Variants of a minibinder against a Tsukamurella polyketide cyclase

The target is the polyketide cyclase / dehydrase and lipid transport protein from Tsukamurella.

Target sequence: MPALKPVLPADLTPGNPGVYEFSVRSARPVEWVWGELTSDTPLHWCNGIRKIEWTSPRPFAAGSTRTVTLGPGISADEIFYSWEESEQLCEKAFYVQSATAPGLSRLAEKYRVEALPEGGSLFTWTLLIEPVGGAKVIGLSGLPVGLIVKWLQRDTEKYLGSA

Starting binder sequence: MLSPDEEAYLEAIVAIQLAMLETLVRKDGGSTEEDREEDAEWVLDFATAVAEEGVPPELIERLFTKHYPPYPELRRRARR

Folding the sequences together gives this model.
Amino acid sequence: MPALKPVLPADLTPGNPGVYEFSVRSARPVEWVWGELTSDTPLHWCNGIRKIEWTSPRPFAAGSTRTVTLGPGISADEIFYSWEESEQLCEKAFYVQSATAPGLSRLAEKYRVEALPEGGSLFTWTLLIEPVGGAKVIGLSGLPVGLIVKWLQRDTEKYLGSA
Amino acid sequence: MLSPDEEAYLEAIVAIQLAMLETLVRKDGGSTEEDREEDAEWVLDFATAVAEEGVPPELIERLFTKHYPPYPELRRRARR
């Protein structure tokens, strides 16, 4: 599988080229939402993701690894570079070390779950999808990638944001 | 005309999107003729969206056929 490049935390800043982000309010507390994200079946509500397997042992932290399979022939190996947990805020981020799909130089994601003062929590999902050639591969960076992100958002709103 | 980097990026997005569609169909547990027709319409709508970004038709044909082998027959039927 082709190797991808690591990221710095600042690379996932919304507004940067190739960065996509959405948030979902949930009636569930931080620990419940985080439990879903750190279970043996993380993101099981995302219907376009075939399988995610943790490939490093518990307890999880920075350095933990996963393999994601999106469908036939499309997979990636992920490594978490940051992992923080507290009662009010849980956050983790990975970058993709290798993936089967060519044409991408960096892929990274950040998951953030924070307590809301009125109860419940706010889940924020940030994605960096960077093409080979960087931000200069304009013209193709918009609509087709936006559909992928829209699918993730819709499924997440349906599962976490109900009632 | 797309550069090699632009073409590689487009292929990655097409491959990812079509793999996710296959997974969505598989998770629903059914492959009725109605499901297959809905999936086919989805593929055609996706190809249309890519075309609206200015991608040349011959490149669309090549990439979609590579990652969704029934695509040439699907496209031909849609023109009828």

All structures and outcomes here are computed by a structural model, so they are plausible predictions that no experiment has checked.

1. Problem: The starting binder is the first template, meaning the best design so far. In its first helix, E6 touches target V137 and L140, while L21 grazes target W151. What does E6Q/L21G do? Solution: Predicted affinity increases, and the mutant becomes the template. Q6 keeps the V137 contact, and binder Q17 gains a hydrogen bond to the backbone of target I148. Neither edit can be credited alone.

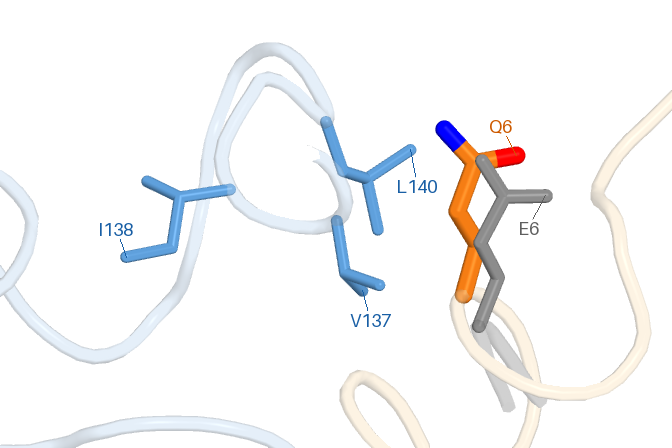
E6Q with target V137, I138 and L140, showing the old side chain in gray, the new in orange and target residues in blue. Only one of the repeated predictions is pictured each time, with dashes for its possible hydrogen bonds; the text goes by what most predictions agree on, which may be fewer bonds.

2. Problem: Binder D5 touches target V132, A19 meets target G71 and I74, and E53, in the second helix, brushes target S141. How does D5N/A19L/E53Y fare? Solution: It ranks far lower, so the template stays. The mutant cannot be placed reliably on the target, which leaves no contacts to explain the loss.

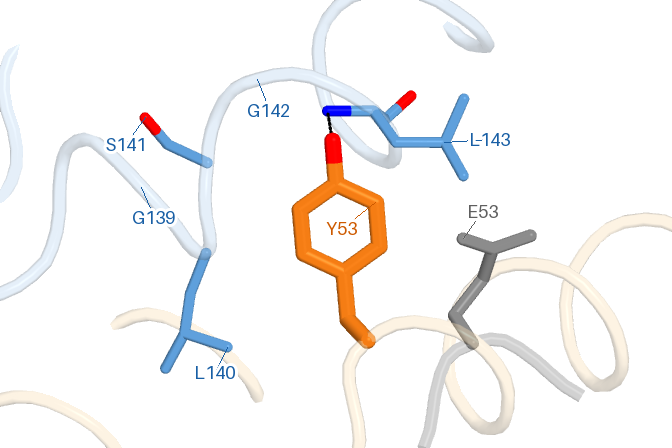
E53Y with target residues G139 through L143.

3. Problem: Binder Q6 touches target V137, G21 grazes target W151, and V50, in the second helix, has no lasting partner. What follows from Q6E/G21L/V50F? Solution: A large predicted gain makes this the template. F50 reaches target P144, L21 rests against W151, and binder Y9 gains a hydrogen bond to target S141. Positions 6 and 21 are back to their starting residues, so V50F alone accounts for the advantage over the start. Its ring probably covers a nonpolar surface that valine cannot reach.

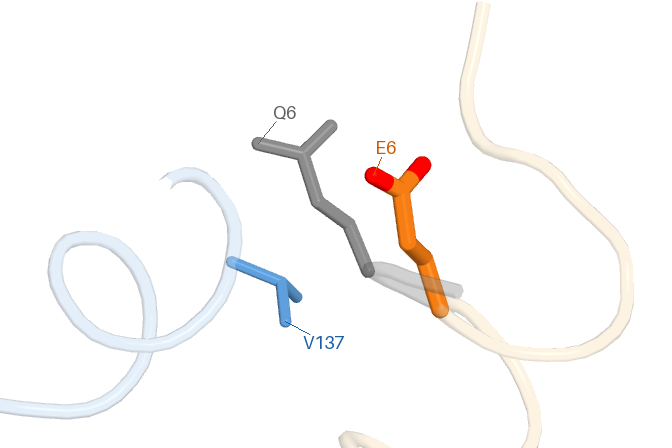
Q6E with target V137.

4. Problem: I13, in the binder's first helix, lies against target V145. What happens with I13T? Solution: Computed binding goes down sharply, and I13 stays. Threonine hardly reaches V145, and binder Y9 loses its hydrogen bond to target S141. A smaller, polar side chain seems a poor match for this hydrophobic patch.

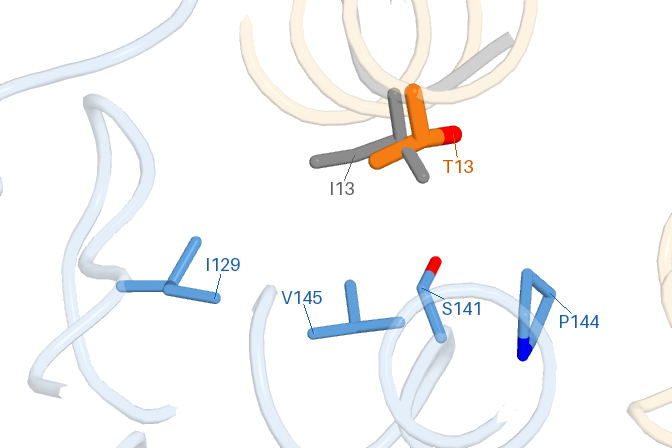
I13T with target I129, S141, P144 and V145.

5. Problem: Binder Y9 nestles among target L104, P131, V137 and S141, hydrogen bonding to the serine. Where does Y9N rank? Solution: It scores far below the template and is dropped. No reliable bound arrangement emerges. Asparagine can form hydrogen bonds, but is presumably too short and polar to replace the ring.

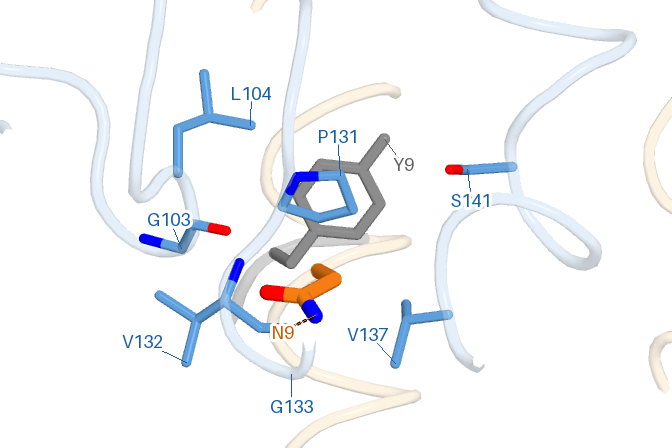
Y9N with target residues including L104, P131, V137 and S141.

6. Problem: Q17, midway along the binder's first helix, touches target I148 and hydrogen bonds to the backbone of target P144. What is the effect of Q17G? Solution: The mutant ranks higher and becomes the template. G17 only skims target I148 and W151, but binder F46 now meets P144. Removing the glutamine may let the second helix settle against the target, outweighing the lost bond.

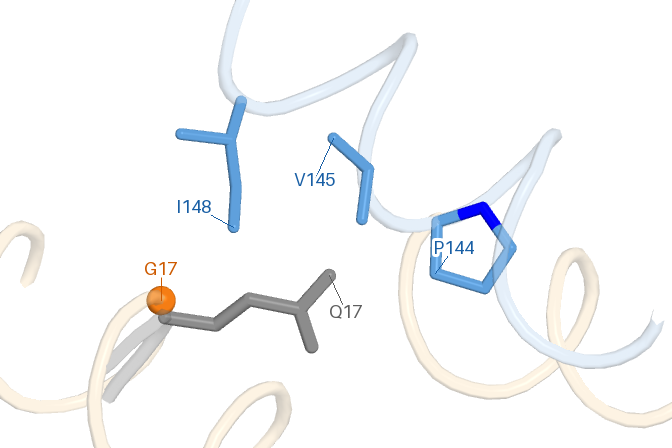
Q17G with target P144, V145 and I148.

7. Problem: Binder G17 skims target I148 and W151, V43 has no stable contact, and F50 covers target P144. What does G17L/V43I/F50V bring? Solution: It brings a predicted loss and is set aside. None of the new side chains holds a target contact. Losing the ring at 50 is a likely cause, given mutant 3, though the other edits may contribute.

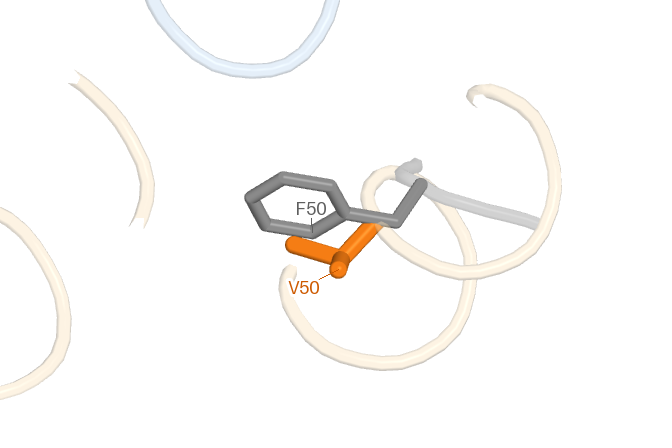
F50V, with the old binder laid onto the new pose.

8. Problem: Binder Y9 now touches target G103 as well as L104, P131, V137 and its hydrogen bond partner S141. How does Y9L compare? Solution: Predicted affinity decreases steeply, so Y9 remains. Leucine touches target G103, L104 and L140 but loses P131, V137 and S141. Taken with Y9N, this suggests that the site needs tyrosine's reach, ring and perhaps its hydroxyl, beyond simple hydrophobicity.

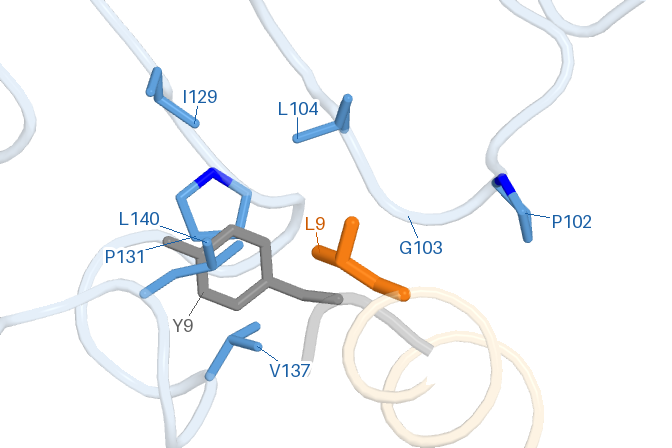
Y9L with target residues including G103, L104, P131, V137 and L140.

9. Problem: A15, in the binder's first helix, makes glancing contact with target I74. What comes of A15G? Solution: The mutant scores about level with the template, which is kept. G15 grazes I74 much as before, so the methyl group probably adds little at this edge of the interface.

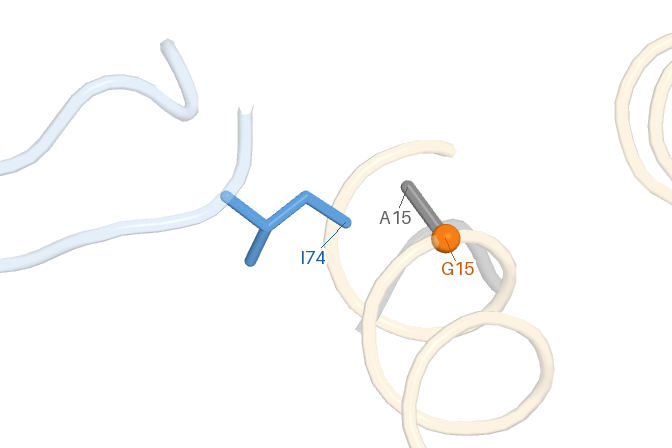
A15G with target I74.

10. Problem: Binder L21 touches target W151, while T23 lies against target G48 and R50 and hydrogen bonds to the backbone of target L70. What about L21F/T23L? Solution: It ranks lower and is not kept. F21 still meets W151, and L23 still meets G48 and R50, but the hydrogen bond is gone. Leucine's lack of a hydroxyl may be responsible, although the edits are not tested separately.

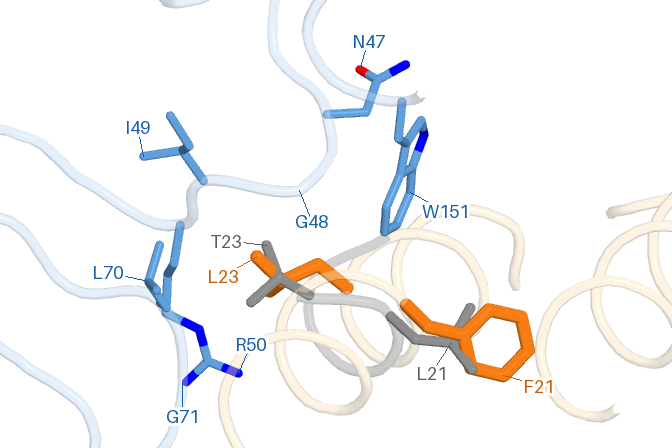
L21F/T23L with target residues including G48, R50, L70 and W151.

11. Problem: The template still has T23 beside target G48 and R50, bonded to the L70 backbone. What does T23D do? Solution: Computed binding goes down, and T23 is retained. Aspartate finds no lasting contact, despite the positive R50 nearby. As with leucine, the likely defect is that its side chain cannot donate threonine's hydrogen bond.

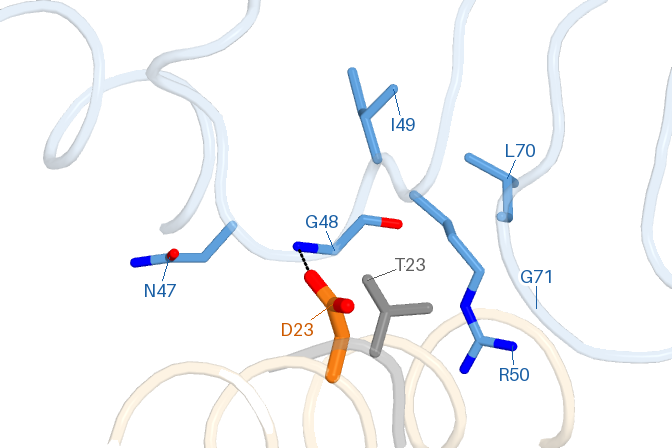
T23D with target N47 through R50, L70 and G71.

12. Problem: R26, late in the binder's first helix, leans on target R50, bringing like charges together. How does R26E change things? Solution: Predicted affinity is essentially unchanged, and the template stands. E26 does form a salt bridge with R50. Such a pair may be worth little if surrounding water competes for the charges.

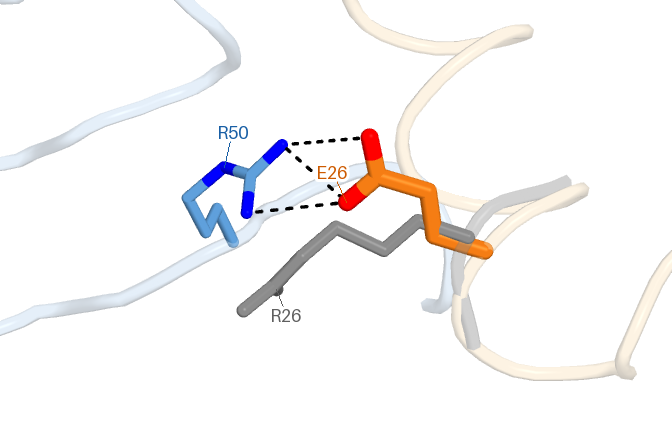
R26E with target R50.

13. Problem: D28, near the end of the binder's first helix, has no persistent target contact. Where does D28R land? Solution: It scores above the template and replaces it. R28 has no target partner either, but the backbones of binder L24 and target N47 now share a hydrogen bond, and binder K27 trades its bond to the N47 backbone for one to that of target C46. The effect seems indirect, and the contacts do not show how arginine causes it.

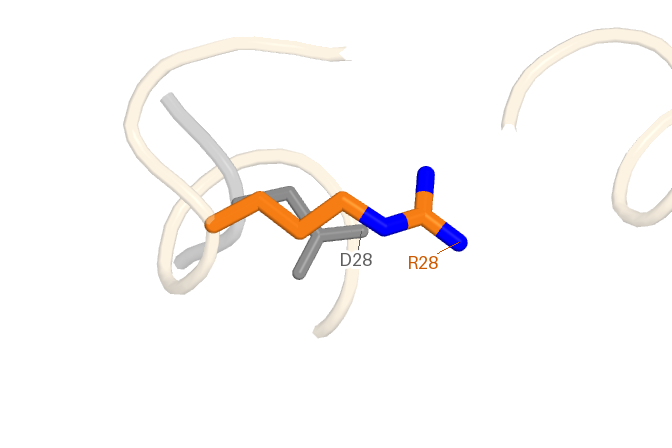
D28R in close-up.

14. Problem: Binder M20 sits among target G48, I148 and W151. In the second helix, F46 touches target P144, L147 and I148, and F50 also touches P144. What results from M20Y/F46E/F50E? Solution: The predicted loss is large, and the template is unchanged. Y20 gains a hydrogen bond to target D155 and E50 still meets P144, but E46 makes only faint contact. Placing charges against a nonpolar target helix is probably costly, though no edit is isolated.

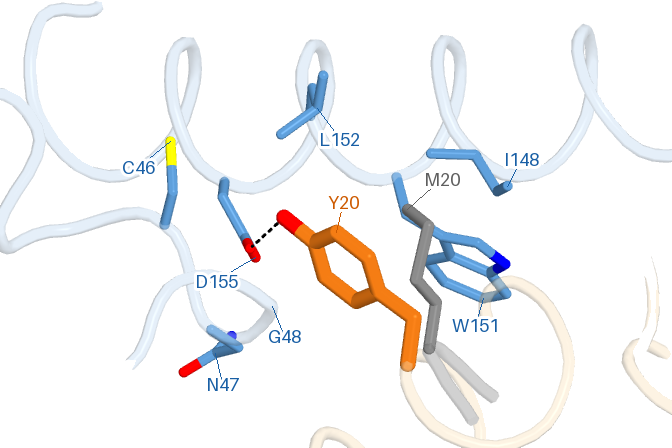
M20Y with target residues including G48, W151 and D155, the old binder laid onto the new pose.

15. Problem: W42, in the binder's second helix, rests against target W151. How does W42F rank? Solution: It ranks about the same, so W42 stays. F42 keeps the W151 contact, suggesting that either aromatic ring serves here.

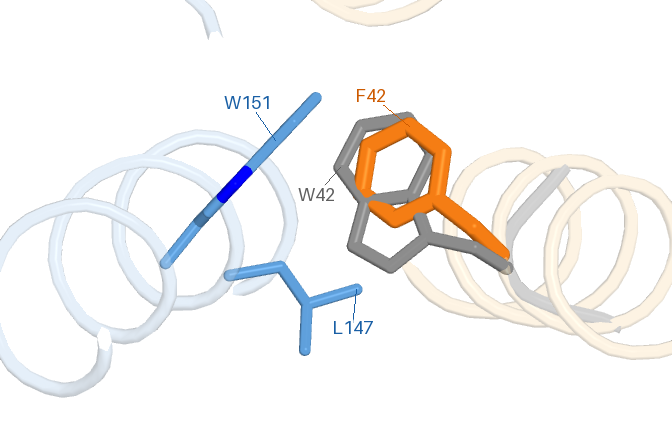
W42F with target L147 and W151.

The best design overall is mutant 13, which carries Q17G/D28R/V50F and ranks far higher than the start.

Final sequence: MLSPDEEAYLEAIVAIGLAMLETLVRKRGGSTEEDREEDAEWVLDFATAFAEEGVPPELIERLFTKHYPPYPELRRRARR

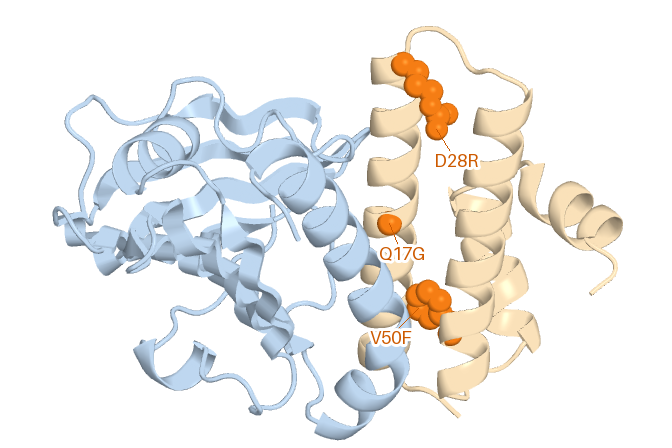
The final complex, with the target in pale blue, the binder in pale orange and side chains that differ from the start as orange spheres.

Against this target, the predictions favor a first helix with tyrosine at 9 to reach target P131, V137 and S141, a hydrophobic isoleucine at 13 against target V145, and threonine at 23 to bond with the target's L70 backbone. They prefer glycine to glutamine at 17 and, for unclear reasons, arginine to aspartate at 28. In the second helix they favor phenylalanine at 50 over target P144. Binder M20, L21, F46 and an aromatic residue at 42 cover the nonpolar surface around target I148 and W151, though their separate contributions are less certain.

The predictions argue against shrinking position 9, making 13 small and polar, or removing the hydroxyl at 23, and probably against putting charges at 46 and 50. Neither glycine at 15 nor a salt bridge from 26 makes much difference to computed binding.